The target is ribosome-binding factor A from Gloeobacter violaceus.

Target sequence: MKTHRPARVGELIKREVSDMLLRGQIKDPRVGAGLVSVTDVEVTGDLRQAKIFVSIFGTPEAQKLTMMALAEVTGFVRQEIGHRIRLRYTPEIAFVQDRSLERGARITRLIDEIRAEEEARAAHKEEGN

Starting minibinder: SSKREEIRKRMEELAQMYLDDAKLNKQYAKDLKDPKYKFQKKIYKEVAKENMEIHKALMKLLQ

Co-folded model of the target and the binder:
């Protein structure tokens, strides 16, 4: 039996959990309060634990309801992963809210402003020397 | 000086986002009471701690 690397297991889990969400196979109405997408899956090196990163579109209230619902369906989701993917051990799973879209524009603009400041300082130093 | 003020403002906004996310994940952990969700609760607490550490680091740069 071949062993899977953590990155490959993460890709498989991402695919199957995304399919569960797309097909409405999680039967908690609070999951439908916001639009949920799987953005990444991180699996530990021993393949025993996985973090499933999700982006949730909706009001802050809808996001809160959906995150709590996802937490409460981890057992069902883990069971489905075990049925769909041939693993020596099905990882214990947890959901993490991915905030990177909301942060991304601010971080990028900050980096650009710092780079512009560094370029201006470097140009001034070169001329002054 | 106007450019530096704008950079400071962006850093303050970013620091606030990390604090808000830390508080949110702490609240998620508090509201998740059933012990059968122990792993999820642990992850909410870890995310809250990580975000608080980033918030504090950004605030230190603003001093």
């Amino acid at each position: 039996m071949k062993t899977h690397r953590p990155a490959r297991v993460g890709e498989l889990i991402k695919r199957e959990v995304s399919d569960m969400l797309l097909r409405g196979q999680i039967k908690d109405p609070r999951v439908g309060a916001g639009l949920v997408s799987v953005t990444d899956v991180e699996v530990t090196g021993d393949l025993r634990q996985a973090k499933i990163f999700v982006s949730i579109f909706g009001t802050p209230e809808a996001q809160k309801l959906t995150m709590m619902a996802l937490a409460e369906v981890t057992g069902f989701v883990r069971q489905e992963i075990g049925h769909r993917i041939r693993l020596r051990y099905t990882p214990e799973i947890a959901f993490v809210q991915d905030r990177s879209l909301e942060r991304g524009a601010r971080i990028t603009r900050l980096i650009d402003e710092i780079r512009a400041e560094e370029e201006a300082r470097a140009a001034h130093k070169e001329e002054g020397n | 000086s106007s450019k530096r003020e704008e950079i400071r403002k962006r850093m303050e906004e970013l620091a606030q986002m990390y604090l808000d996310d830390a508080k949110l994940n702490k609240q998620y952990a508090k509201d998740l009471k059933d012990p059968k969700y122990k792993f999820q609760k642990k992850i909410y607490k870890e995310v809250a701690k990580e975000n608080m550490e980033i918030h504090k680091a950004l605030m230190k740069l603003l001093q």

All structures and binding outcomes described here are predicted, not measured.

The first design applies L14->G and Y28->A to the binder's first helix, where L14 rests on target I107 and Y28 on target K64, M67 and M68. Computed binding goes down sharply, so the start remains the running best. G14 only grazes target I107 and A28 has no lasting contact, suggesting a loss of hydrophobic packing, and glycine may also destabilize the helix.

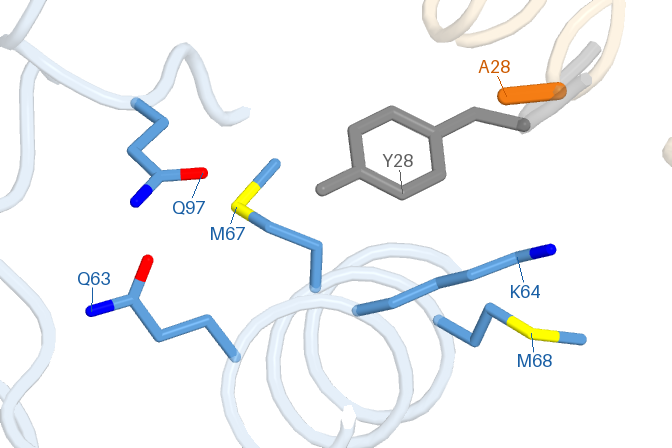
Y28->A beside target K64, M67 and M68, with the old side chain gray, the new one orange and target residues blue. Dashes in these pictures mark polar contacts in a single prediction; a bond that most other predictions lack is treated as absent in the text.

Y18->I and D21->G replace a tyrosine lying against target R103 and an aspartate salt-bridged to target R99 and R103. The design is predicted to bind far more weakly. I18 still meets target R103, but G21 forms neither bridge. Lost charge pairing, the missing ring or a less stable helix could each contribute.

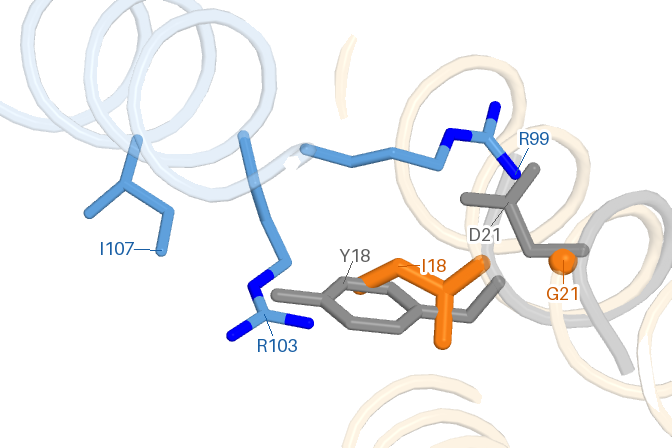
Y18->I and D21->G near target R99, R103 and I107.

D21->N alters the same aspartate, alongside Q40->N in the second helix, where Q40 touches target A71, A94 and F95 and hydrogen-bonds to the F95 backbone. The pair is computed to be unfavorable. Neutral N21 loses the salt bridges, and N40 keeps target A71 and A94 but seems too short for the backbone bond.

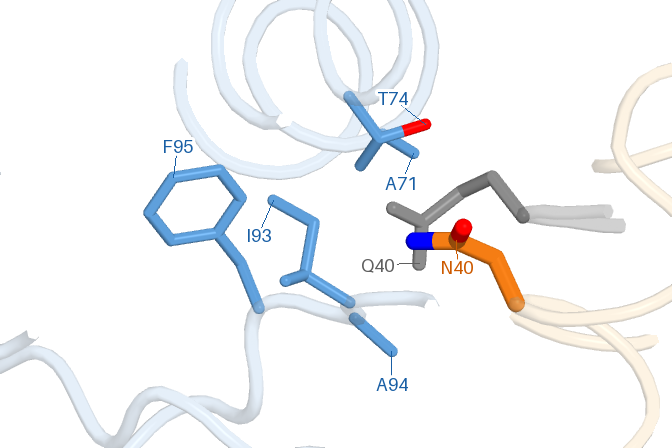
Q40->N among target A71, A94 and F95.

M11->F changes a contact with target L110, and L32->P changes a loop residue touching target A71. This design is predicted to bind much worse. It cannot be placed reliably on the target, so contacts offer no explanation, though the ring might crowd the interface or proline distort the loop.

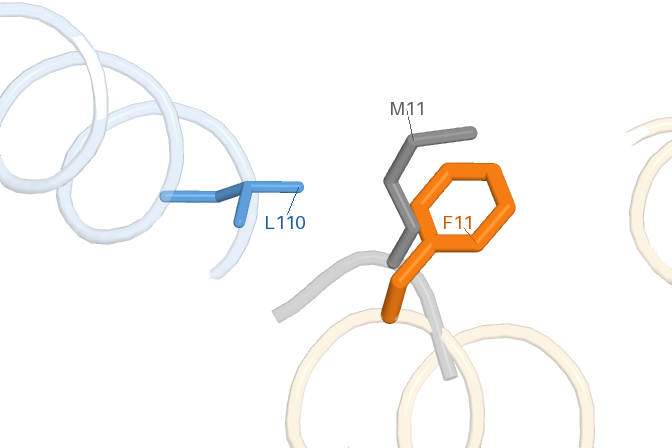
M11->F next to target L110.

R10->L replaces an arginine paired with target E113 and close to target R109, while M17->Q replaces a methionine against target E102, R103 and R106. Computed binding is essentially unchanged, and neither mutation is kept. Both new side chains make only glancing contact. Relief of repulsion from target R109 may offset the lost interactions.

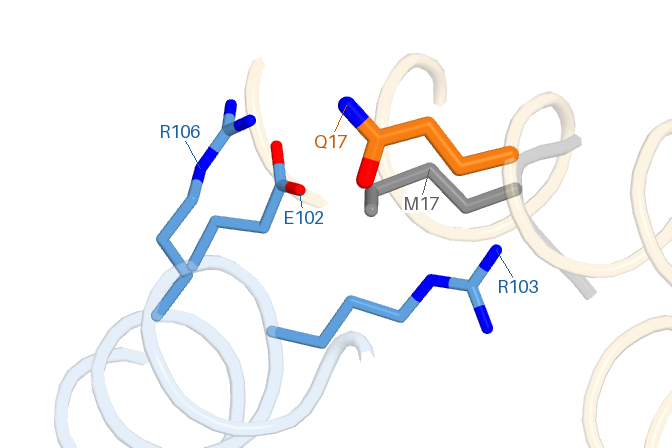
M17->Q facing target E102, R103 and R106.

L24->V affects a residue with no persistent target contact, and F39->I affects a ring lying across target strand residues Q49, E92, I93 and A94. The combination is computed to be strongly unfavorable. No dependable binding geometry emerges. Isoleucine may cover the strands poorly, and both new residues are beta-branched, which tends to weaken helices.

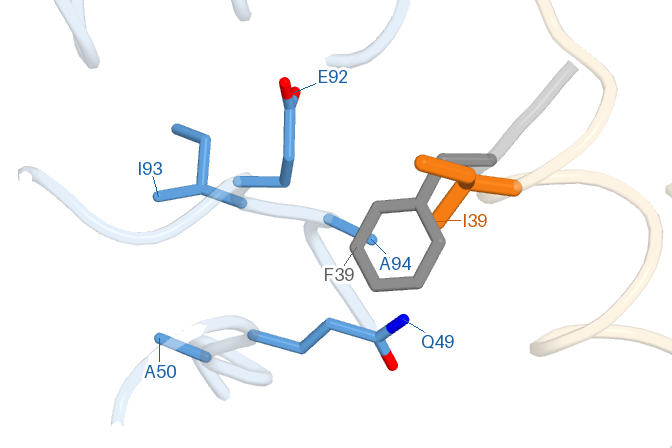
F39->I at target Q49, E92, I93 and A94.

Y28->H changes the ring on target K64, M67 and M68, and N51->L replaces a hydrogen-bond partner of target R103. Computed binding goes down steeply. The modelled complex is too uncertain to show which mutation is responsible.

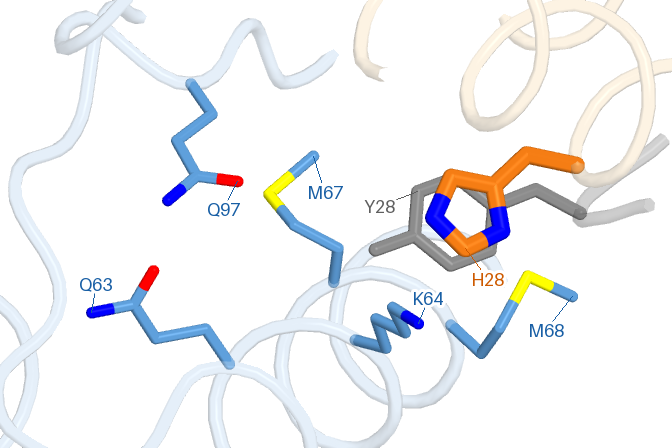
Y28->H near target K64, M67 and M68.

M17->E replaces the methionine against target E102, R103 and R106, and D31->A replaces an aspartate that just brushes target M68. The design is predicted to bind more tightly and becomes the running best, carrying both mutations forward. E17 forms salt bridges with target R103 and R106, while A31 remains marginal. Binder R10, L14 and L24 gain packing, although N51 loses its hydrogen bond. An acid plausibly suits this arginine-rich patch and alanine may steady the helix, but their contributions are not separated.

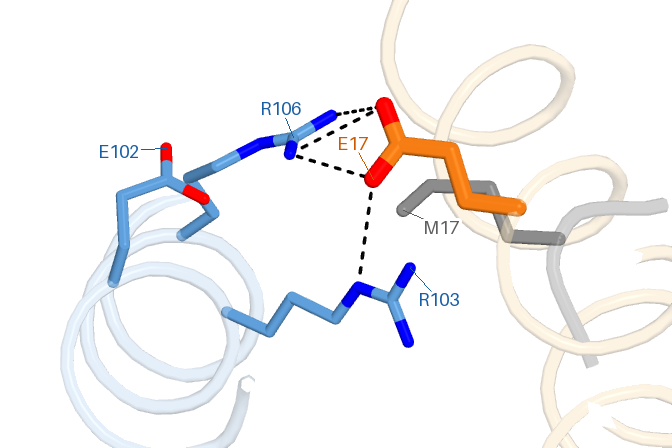
M17->E alongside target E102, R103 and R106.

F39->W enlarges the ring on the target strands, and Y44->I replaces a tyrosine that touches target M67 and A71 and hydrogen-bonds to the M67 backbone. The result is predicted to bind far worse. W39 keeps the strand contacts and adds a hydrogen bond to target Q49, whereas I44 only skims target F95. Lost aromatic packing at position 44 is a likely cause, though a cost from tryptophan cannot be excluded.

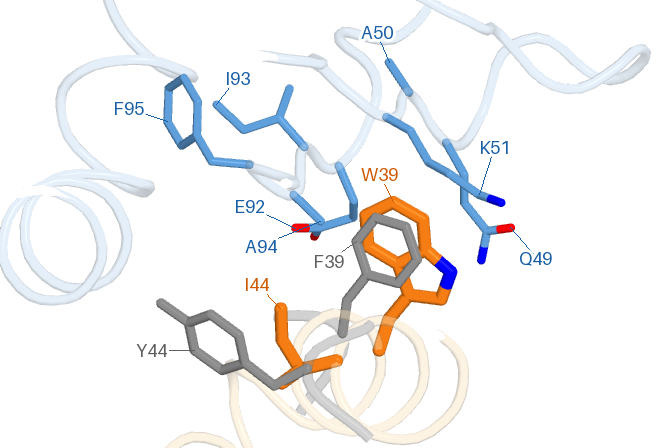
F39->W and Y44->I with target Q49, E92, A94 and F95.

In the next design, I7->K changes a residue against target E113 and I114, and Q40->F replaces the glutamine bonded to the target F95 backbone. Together they are computed to be highly unfavorable. There is no trustworthy placement to interpret, but phenylalanine may be too large for the space by target A71 and A94, and lysine may suit target I114 poorly.

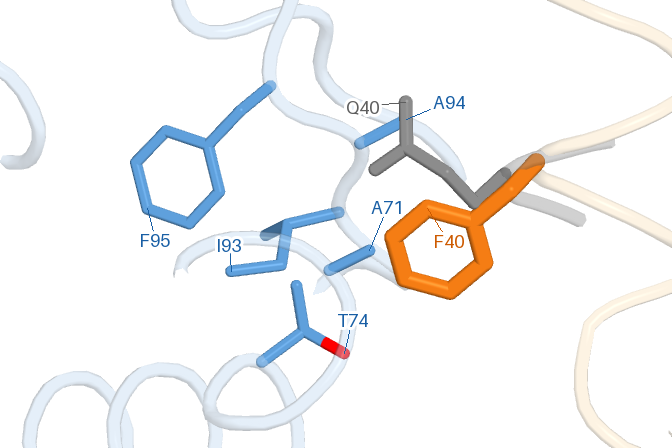
Q40->F among target A71, T74, A94 and F95.

I43->V shortens a side chain on target K51 and A94, and Y44->F removes the hydroxyl bonded to the target M67 backbone. Computed binding goes up, and both mutations join the running best. V43 retains its partners, and F44 still lies on target M67 and A71. The ring therefore appears to matter more than the hydrogen bond. Avoiding burial of a polar group may help, but the contacts do not show which mutation brings the gain.

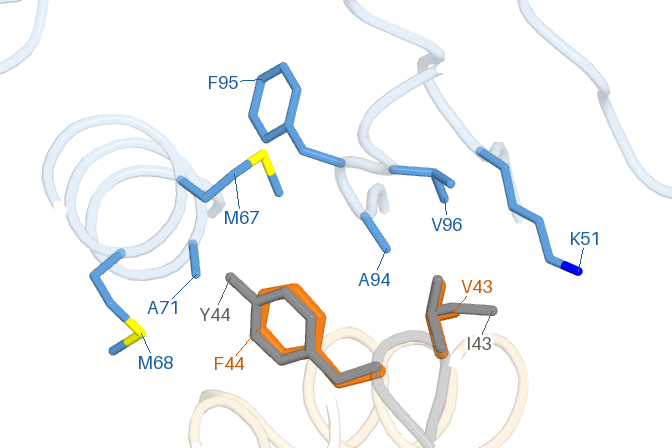
I43->V and Y44->F against target K51, M67, A71 and A94.

E17->D and D21->P alter the two acids that between them pair with target R99, R103 and R106. Computed binding holds about level, and the running best stands. D17 keeps a bridge to target R106, and P21 rests on target R99. New links from binder E13 to target R106 and binder N51 to target R103 may compensate for the lost bridges.

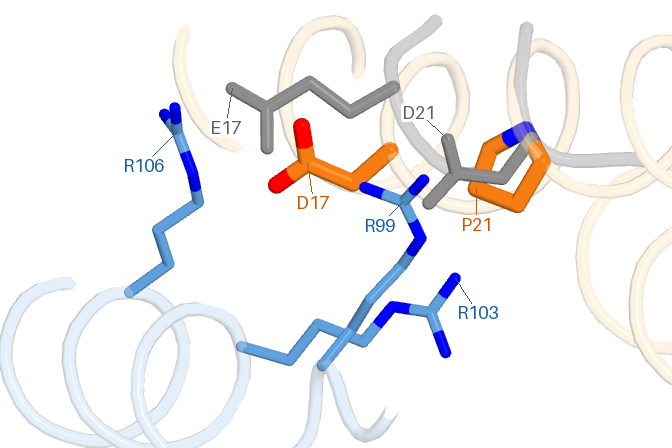
E17->D and D21->P facing target R99, R103 and R106.

Y18->Q replaces the ring on target R103, and L32->A trims the loop leucine, which now touches target M68 and A71. This design is predicted to bind much more weakly. Q18 scarcely reaches target R103, and A32 has no stable partner. Both positions also change in earlier unfavorable pairs, suggesting that their bulk matters, although neither is tested alone.

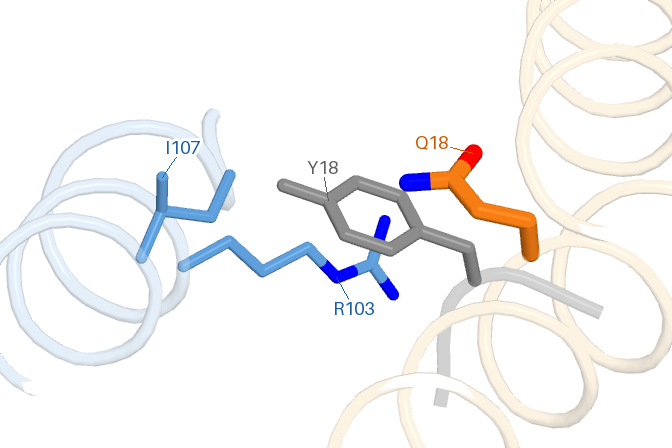
Y18->Q near target R103 and I107.

I7->L reshapes the contact with target E113 and I114, while E17->Q neutralizes the acid paired with target R103 and R106. The pair is computed to be roughly neutral and is not retained. L7 additionally reaches target L110, and Q17 hydrogen-bonds to target R106. Either the extra packing offsets the lost bridges, or the charge at position 17 contributes little.

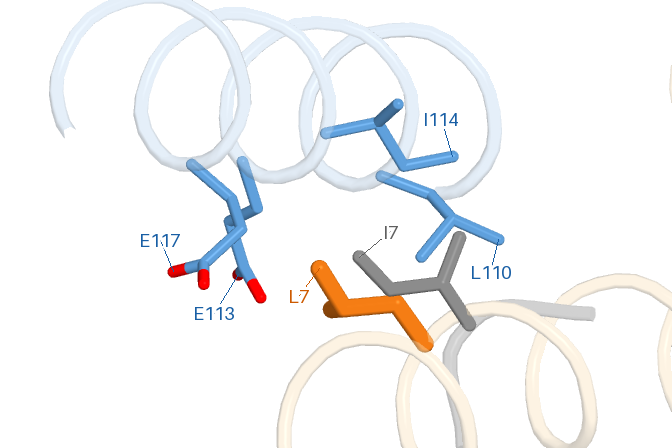
I7->L beside target L110, E113 and I114.

R10->L replaces the arginine touching target L110 and paired with target E113, and Q40->V replaces the amide bonded to the target F95 backbone. The design is predicted to bind about as well as the running best, which stays in place. L10 meets target R106 and L110, and V40 fits against target A71, T74 and A94. Nonpolar packing apparently can stand in for these polar interactions.

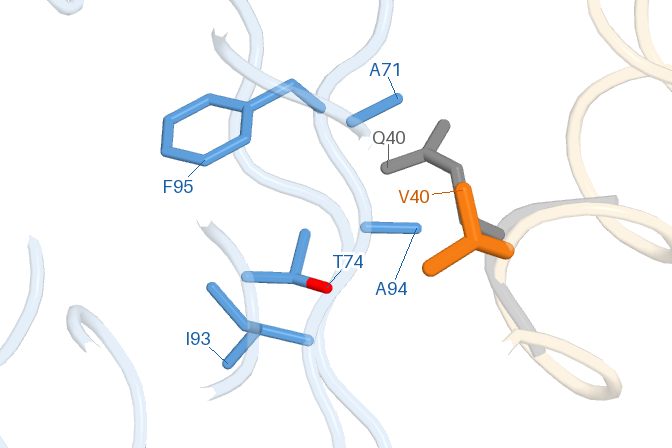
Q40->V among target A71, T74 and A94.

Y28->N shrinks the residue on target K64, M67 and M68, and E46->K reverses a charge paired with target K51. Computed binding hardly moves, and neither mutation is carried forward. N28 touches only target M68, and K46 sits near the like charge of target K51. The contacts do not explain this tolerance, which hints that L14->G and N51->L may account for much of the earlier losses involving Y28.

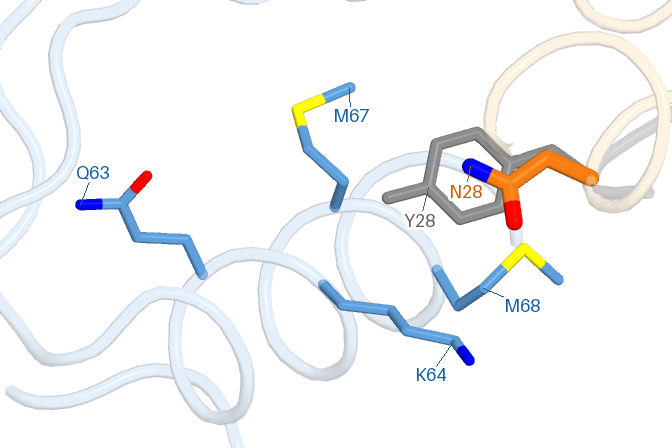
Y28->N next to target K64, M67 and M68.

D21->E lengthens the acid paired with target R99 and R103, and E46->D shortens the one paired with target K51. Computed binding is about the same, leaving the running best unchanged. E21 keeps both bridges, D46 loses regular contact, and binder N51 regains its hydrogen bond to target R103. The bridge to target K51 again appears dispensable.

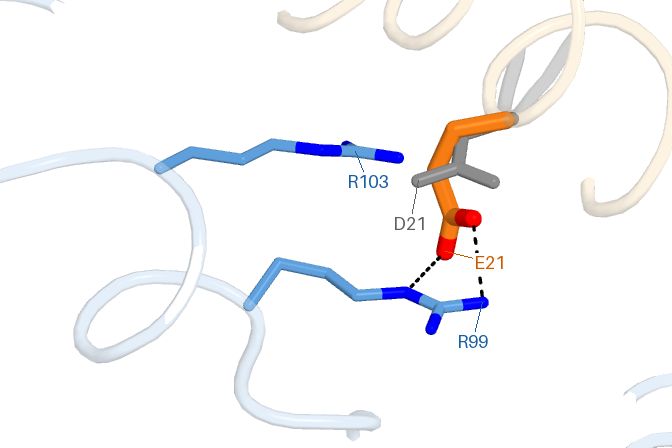
D21->E facing target R99 and R103.

The best design overall carries M17->E, D31->A, I43->V and Y44->F. It is predicted to bind far more tightly than the start, with a confidently modelled interface.

Final sequence: SSKREEIRKRMEELAQEYLDDAKLNKQYAKALKDPKYKFQKKVFKEVAKENMEIHKALMKLLQ

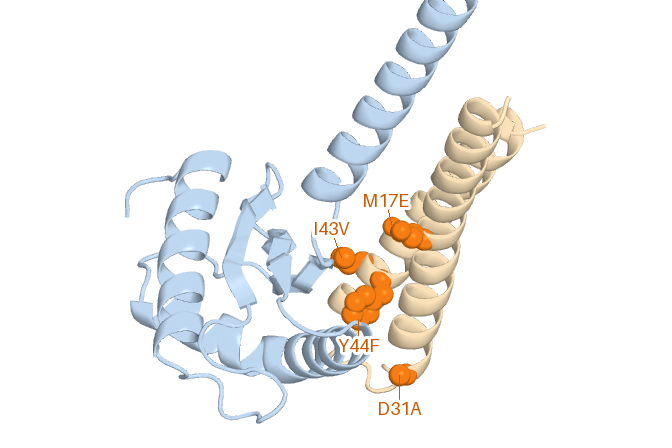
The final complex, with the target pale blue, the binder pale orange and side chains that differ from the start as orange spheres.

For this target, the predictions favor broad hydrophobic packing with acids near the arginines, although paired mutations make each single-position preference an inference. The binder's second helix supplies two rings, F39 on the target strands and F44 on target M67 and A71, with a compact V43 against target K51 and A94. Loop residue L32 covers target M68 and A71. On the first helix, nonpolar residues at 7, 11 and 14 follow target I114, L110 and I107, and Y18 lies against target R103.

Acids at binder positions 17 and 21 complement target R99, R103 and R106, though individual salt bridges can be traded for other contacts. Position 40 accepts glutamine or valine, and positions 10, 28 and 46 show some latitude. The predictions disfavor designs that strip bulk from 14, 18 or 32, replace the rings at 39 or 44 with isoleucine, or put glycine in the first helix. Phenylalanine at 11 or 40, lysine at 7 and leucine at 51 also warrant caution, since each appears only in a pair predicted to bind much worse.